Interviewer: How does an antibody grip a largely helical surface where leucines and prolines lie among charged side chains? It has to cover the greasy parts without leaving buried polar groups unpaired. Here that surface belongs to a DUF3263 domain-containing protein from Tessaracoccus sp. OH4464_COT-324.

The target sequence is: MVGNGANDWGQLSAHDAAVLDFEDSWDRTSSPKDQAIMERFGCSSAAYYQRLNLLLDDPAALSYKPVLVKRLLRLRSQRQVARGSELLR

The starting antibody Fv is: VH: QVQLVQSGAEVKKPGASVKVSCKASGYDITDSSVHWVRQAPGQGLEWIGKIFPGNDETHFNQKFEDRATLTVDRSTSTVYMELSSLRSEDTAVYYCAKSLLPGFEYWGQGTTVTVSS VL: DIQMTQSPSSLSASVGDRVTITCRTSGNIYRHLAWYQQKPGKAPKLLIYNADDLKDAVPSRFSGSGSGTDYTLTISSLQPEDFATYYCQHVTRYSSTFGGGTKVEIK

In silico complex, binder last:
């Protein structure tokens, strides 16, 4: 059940904002990202990246984190998809 | 280069169903949503719905929710829109479109569906 | 559901004129708005996304502005190739709604 989904249409849910915050602040030198994703969100890396890909099509995400989202959109558009994690880095 | 190629024109009788295909190339179809939009002769654009092929998440314009079905065949990179219980008012050009930025940058060529008795 | 009211429904202008098309919404759409150009027999072409971001290769005479419930598309110096119908679009993750369109005719 989604408790506090999009507050007002066109705005990010708290969960989606947290996903973007996590992606924006992630430091590859700390710990395995898969582990951090499970600890923070309670989901597999595959589920996380599918959610992130969907979120990149949400204009609220672009408004919230324009530099991050533009970078991720560029990476997605420039590569063949074989591995979800590589697509979104 | 991203390309969306749709199936050919359809002529249907009222009460029938139509299934329009949209084959994507130049990107992994699971990377972004595919939207469906129609335009009746001389009329504006009307959004039907979307599917995210990565997880099959769908959303519909309430007007079409009872009659429209969106599906994906990932092995052929093809999205399908099926509209049932057709009426003459459903005569339109049907487009598929891919979001890239928060807009629809890539559009299929359109599929004319004619519903006549 | 957000309703989109686009005005005017049509207009005529001369080459070189400044043209302004408006899109008003029934509620705040947080600048999640796109503008399209459509020529007869063709699919729409994206001009502007997120209210004021110009799509690559779109001429700089096109610009977008606005916030909240009021948005505009401006063509600073109308050219003969700008004869077309223009649509605004509210876009979210969950839905999309198009305005009714504005037909721009060159005098």
């Amino acid at each position: 059940m989604v408790g506090n989904g999009a507050n007002d249409w066109g705005q990010l849910s708290a969960h989606d904002a947290a996903v973007l915050d996590f992606e924006d602040s992630w430091d590859r030198t700390s710990s395995p990202k898969d582990q951090a994703i499970m600890e923070r969100f309670g989901c597999s890396s595959a589920a996380y990246y599918q959610r992130l890909n969907l979120l990149l099509d949400d204009p609220a995400a672009l408004s919230y984190k324009p530099v991050l989202v533009k970078r991720l959109l560029r990476l997605r558009s420039q590569r063949q998809v074989a591995r979800g994690s590589e697509l979104l880095r | 280069q991203v390309q969306l190629v749709q199936s050919g024109a359809e002529v249907k009788k009222p009460g029938a169903s139509v299934k329009v295909s949209c084959k994507a190339s130049g990107y992994d179809i699971t990377d972004s949503s595919v939207h469906w939009v129609r335009q009746a002769p001389g009329q504006g654009l009307e959004w039907i719905g979307k599917i995210f092929p990565g997880n099959d998440e769908t959303h519909f314009n309430q007007k079409f929710e009872d009659r429209a079905t969106l599906t994906v065949d990932r092995s052929t990179s093809t999205v399908y829109m099926e509209l049932s219980s057709l009426r003459s008012e459903d005569t339109a050009v049907y487009y598929c479109a891919k979001s890239l930025l928060p807009g629809f940058e890539y559009w299929g060529q359109g599929t004319t569906v004619t519903v006549s008795s | 559901d957000i309703q989109m009211t686009q005005s005017p429904s049509s207009l005529s202008a001369s080459v070189g004129d400044r043209v302004t098309i408006t899109c008003r919404t029934s509620g705040n759409i947080y600048r999640h708005l796109a503008w399209y150009q459509q020529k007869p027999g063709k699919a729409p072409k994206l001009l502007i996304y997120n209210a004021d971001d110009l799509k690559d290769a779109v001429p700089s005479r096109f610009s977008g502005s606005g916030s909240g419930t009021d948005y505009t598309l401006t063509i600073s110096s109308l050219q003969p190739e700008d004869f077309a119908t223009y649509y605004c679009q509210h876009v979210t993750r969950y839905s999309s709604t198009f305005g009714g369109g504005t037909k721009v005719e060159i005098k």

Designer: All structures and binding outcomes here are computed, not measured, and the starting Fv has no reliable pose on the target. H: and L: mark its heavy and light chains, each numbered sequentially, while target residues have no prefix. Each variant is built on the best design so far, the reference.

Interviewer: What does H:S99->D do in CDR-H3?

Designer: It is predicted to be harmful, so serine stays. A small hydroxyl gives way to a negative charge, but neither design docks convincingly enough for contacts to explain the result.

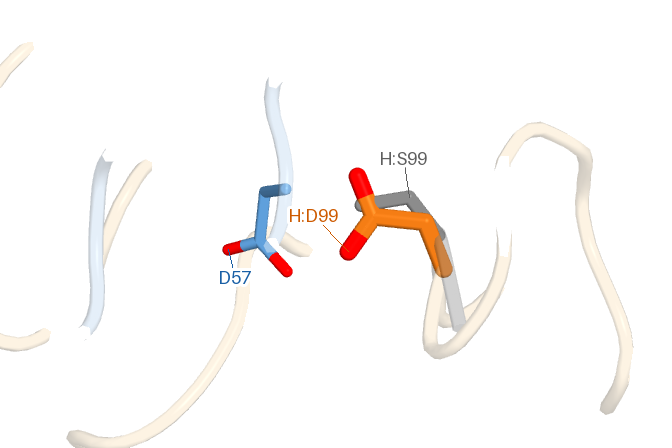
H:S99->D is shown with target D57, with the old side chain gray, the new one orange and target residues blue. Throughout, dashed lines are the polar contacts of just the one model drawn; the text counts only contacts that most of the models share.

Interviewer: And H:D28->Q/H:S33->K in CDR-H1?

Designer: Computed binding goes down, and both are dropped. The loop loses an acid and gains a long, basic side chain. The pose remains uncertain, and neither substitution can be singled out.

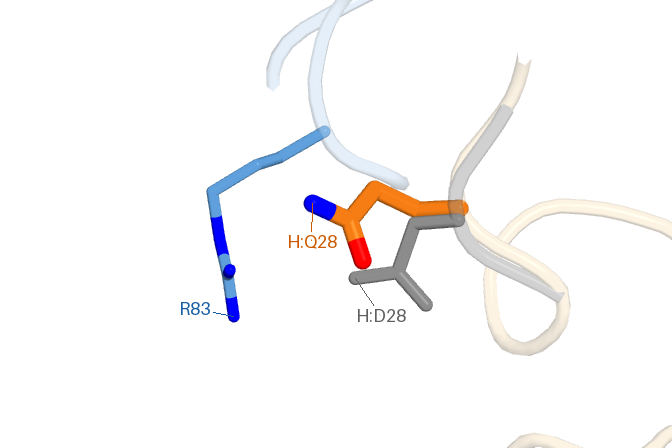
H:D28->Q is shown with target R83, the old binder laid onto the new pose.

Interviewer: What about H:F52->Y in CDR-H2?

Designer: The modelled interface improves, and this becomes the reference. A credible pose appears, with the tyrosine against target Q50 and L54. An aromatic ring with a polar tip plausibly suits that pairing of amide and hydrocarbon.

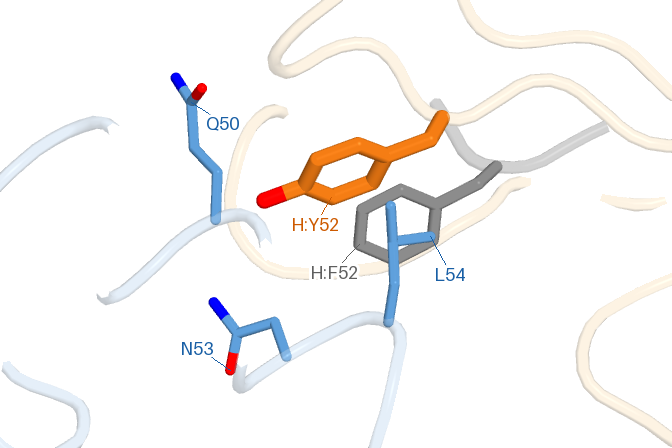
H:F52->Y is shown with target Q50, N53 and L54.

Interviewer: How does H:D31->L fare in CDR-H1?

Designer: Predicted affinity is higher, so leucine is kept. The aspartate has a backbone hydrogen bond to target N53, whereas leucine lies against Q80 and R83, whose long side chains may offer it nonpolar surface. Elsewhere, H:V2 meets Q80, the H:L100 backbone bonds to R76, and L:Y30 reaches D8.

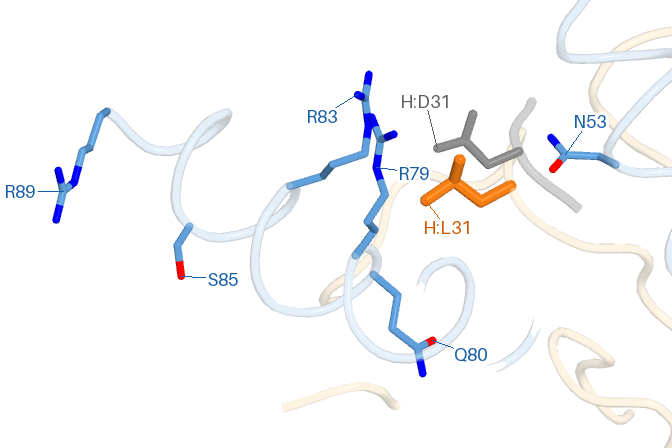
H:D31->L is shown with target residues including N53, Q80 and R83.

Interviewer: What happens with H:Y52->V/L:Y94->F?

Designer: This is a far poorer predicted binder and is discarded. The Fv no longer settles into a dependable pose. L:Y94, in CDR-L3, has no consistent contact in the reference, so I suspect the loss of the H:Y52 ring against target Q50 and L54, though the pair cannot establish that.

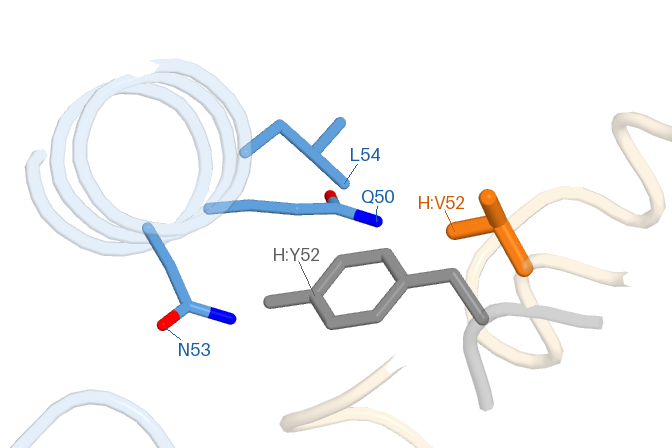
H:Y52->V is shown with target Q50, N53 and L54.

Interviewer: And L:Y30->K in CDR-L1?

Designer: The modelled interface deteriorates, so tyrosine stays. Its ring rests on target D8, while lysine only grazes G10 and S63. L:H32 gains a hydrogen bond to the P59 backbone, apparently too little to offset the lost packing.

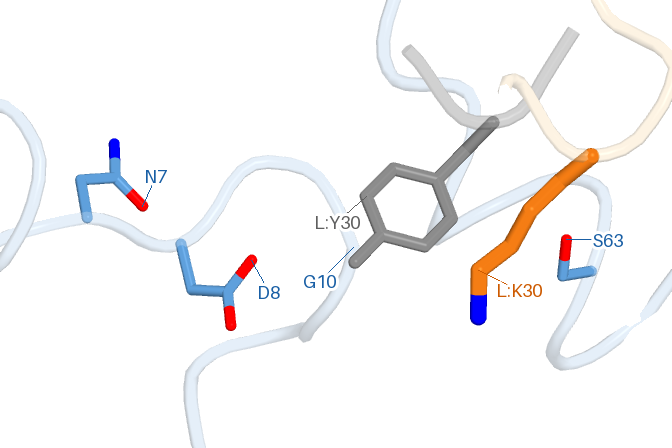
L:Y30->K is shown with target N7, D8, G10 and S63.

Interviewer: What about the combination L:Y30->K/L:H32->I?

Designer: Computed binding goes down sharply, and the reference stands. The original rings touch target D8, from L:Y30, and D57 and P59, from L:H32. Removing both may leave this loop poorly supported, but the new pose is too uncertain to tell.

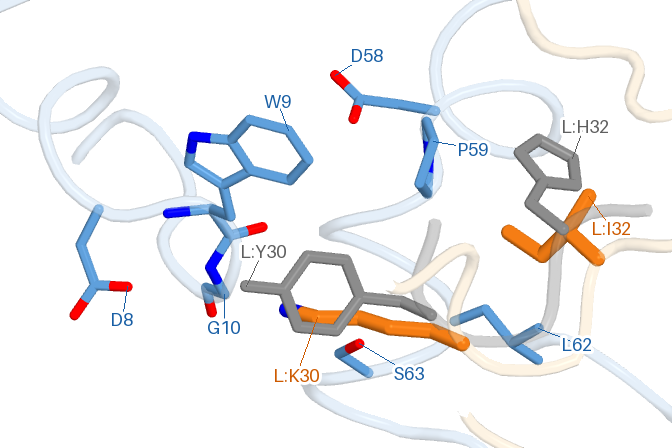
L:Y30->K/L:H32->I is shown with target residues including D8, W9, P59 and L62.

Interviewer: And L:H32->I/L:N50->Y, spanning CDR-L1 and CDR-L2?

Designer: The pair is predicted to be helpful, and both carry forward. Isoleucine covers target P59 and L62, where histidine touches D57 and P59. Asparagine only skims L62, K70 and L73, but tyrosine sits against L62 and P66. Together they seem to match this hydrophobic patch better.

The pose also shifts. H:S33 gains side-chain and backbone hydrogen bonds to D57, and H:L31 meets N53. Lost are the H:V2 contact with Q80 and the backbone bonds from H:G54 to Q50 and H:L100 to R76.

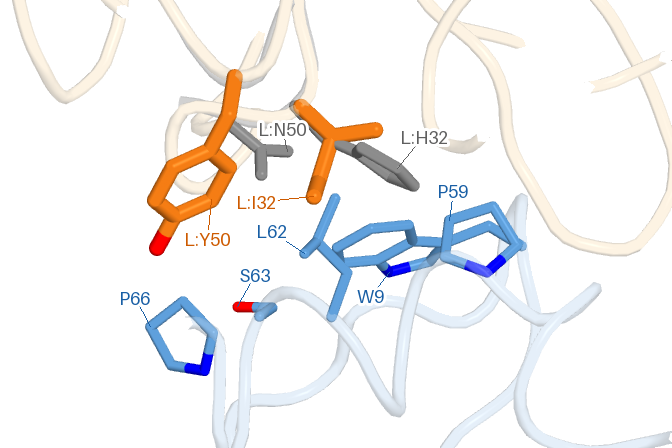
L:H32->I/L:N50->Y is shown with target W9, P59, L62, S63 and P66, the old binder laid onto the new pose.

Interviewer: What does L:Y30->K do on this reference?

Designer: Now predicted affinity is higher, and lysine is adopted. Both side chains lie against target W9, so the contacts alone don't explain the gain. Lysine can pair its charge favorably with an indole ring, and the shifted pose may supply a partner it lacks in the earlier setting.

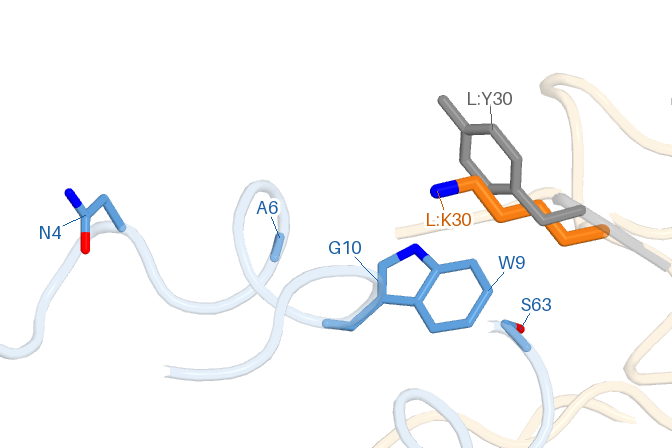
L:Y30->K is shown with target N4, A6, W9, G10 and S63.

Interviewer: How about H:S32->H in CDR-H1?

Designer: That gives a poorer predicted binder, so serine remains. A hydrogen bond to target R76 is exchanged for one to Q80. Perhaps R76 is the more useful partner, or the larger ring fits less comfortably.

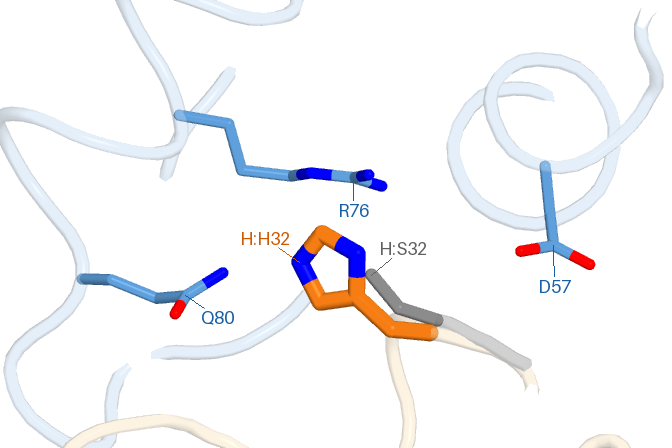
H:S32->H is shown with target D57, R76 and Q80.

Interviewer: And H:S99->N in CDR-H3?

Designer: It is predicted to be harmless but no better, leaving the reference unchanged. Serine hydrogen-bonds to target D57, and asparagine engages both its side chain and its backbone. L:K30 also gains a bond to the G10 backbone, but L:R93 loses its salt bridge with D58, so the changes may cancel.

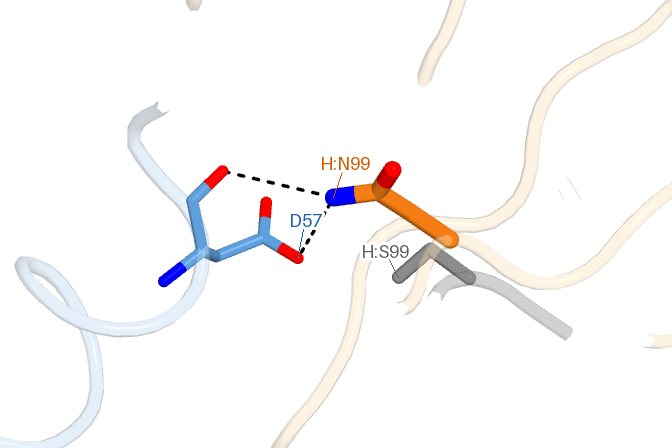
H:S99->N is shown with target D57.

Interviewer: What about H:S99->N/H:P102->A, both in that loop?

Designer: Computed binding goes up, and both are kept. Asparagine again bonds to the side chain and backbone of target D57, while alanine touches P59 in place of proline's contact with L62. H:Y52 gains a hydrogen bond to the L54 backbone and H:L101 meets K70, although H:K50 loses its salt bridge with D57 and L:K30 leaves W9.

Since asparagine alone is neutral, alanine makes the difference, at least alongside it. Removing proline's rigid ring may let the loop settle better.

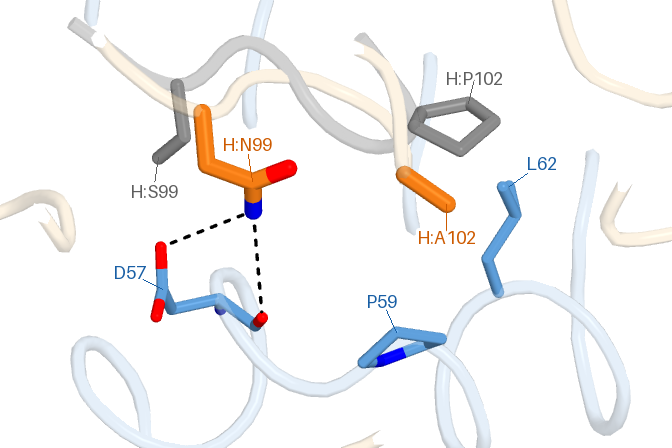
H:S99->N/H:P102->A is shown with target D57, P59 and L62.

Interviewer: How does H:S33->R/L:I32->F fare?

Designer: Predicted affinity is far lower, and neither is retained. No trustworthy pose remains. In the reference, serine bonds to target D57 and isoleucine fits against P59, L62 and S63. Both replacements are bulkier, so either could crowd the interface, even though arginine's charge complements D57.

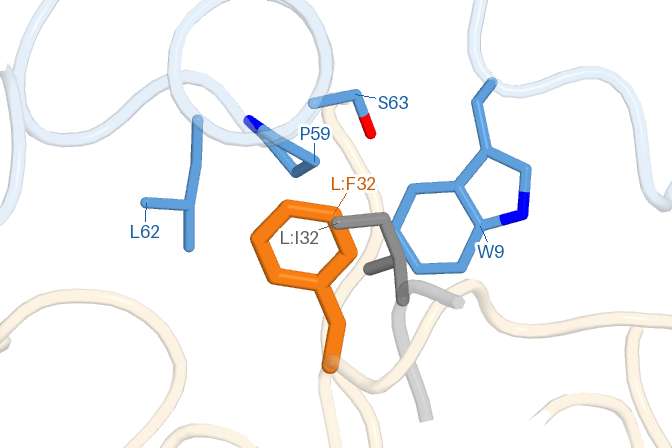
L:I32->F is shown with target W9, P59, L62 and S63.

Interviewer: And H:Y52->F/L:R93->K?

Designer: Computed binding is about level, so the reference holds. Phenylalanine keeps the packing against target L54 and D57 without the bond to the L54 backbone. In CDR-L3, lysine still touches D58 but lacks arginine's salt bridge there and its bond to the Q11 backbone. L:K30 regains W9, which may compensate. In this setting, the H:Y52 hydroxyl appears dispensable.

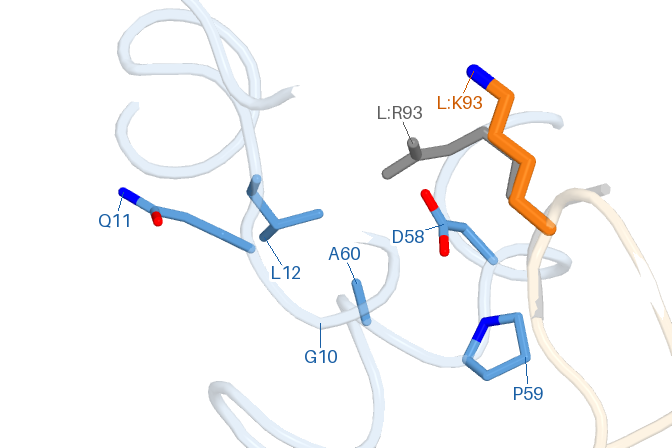
L:R93->K is shown with target residues including Q11, D58 and P59.

Interviewer: What does L:Y94->D do in CDR-L3?

Designer: Predicted affinity is essentially unchanged, and tyrosine stays. It leans on target W9, whereas aspartate finds no lasting partner, suggesting that this contact contributes little.

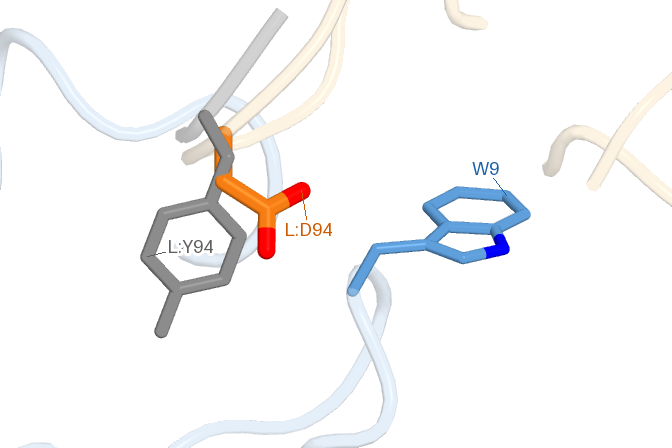
L:Y94->D is shown with target W9.

Interviewer: Which design is best overall?

Designer: The one carrying H:D31->L/H:F52->Y/H:S99->N/H:P102->A and L:Y30->K/L:H32->I/L:N50->Y. It is a far better predicted binder than the start, with a confidently modelled interface.

Its sequence is: VH: QVQLVQSGAEVKKPGASVKVSCKASGYDITLSSVHWVRQAPGQGLEWIGKIYPGNDETHFNQKFEDRATLTVDRSTSTVYMELSSLRSEDTAVYYCAKNLLAGFEYWGQGTTVTVSS VL: DIQMTQSPSSLSASVGDRVTITCRTSGNIKRILAWYQQKPGKAPKLLIYYADDLKDAVPSRFSGSGSGTDYTLTISSLQPEDFATYYCQHVTRYSSTFGGGTKVEIK

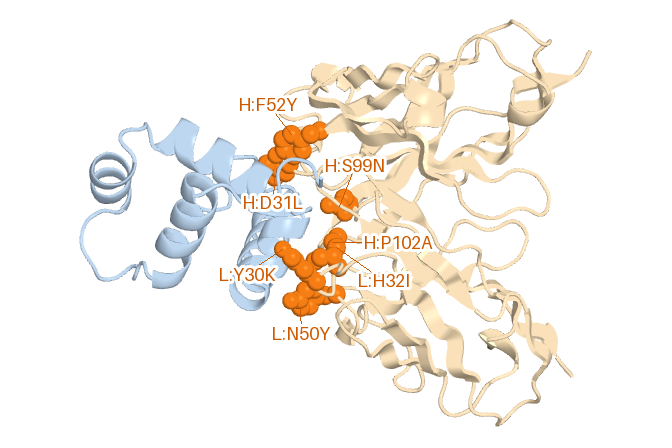
The whole final complex is shown with the target pale blue, the binder pale orange and side chains that differ from the start as orange spheres.

Interviewer: So what does this target want from a binder?

Designer: The predictions favor compact, neutral hydrogen-bonding partners for target D57, supplied by H:S33 and H:N99. Beside them, they favor nonpolar cover for the stretch from P59 to L73. H:A102, L:V91 and L:I32 gather on P59, aromatic L:Y50 spans L62 and P66, and H:L100 and H:L101 meet L73. An aromatic ring at H:52 suits L54, and leucine at H:31 rests against N53 and R76.

Salt bridges join L:D53 to K70 and L:R93 to D58, though the latter looks negotiable, as does the ring at L:94. Lysine at L:30 is favored only after the pose shifts, so its value depends on its surroundings.

The predictions argue against histidine at H:32 and, in the starting design, aspartate at H:99. With less certainty, because these come in paired substitutions, they also discourage long basic residues at H:33, valine at H:52 and phenylalanine at L:32.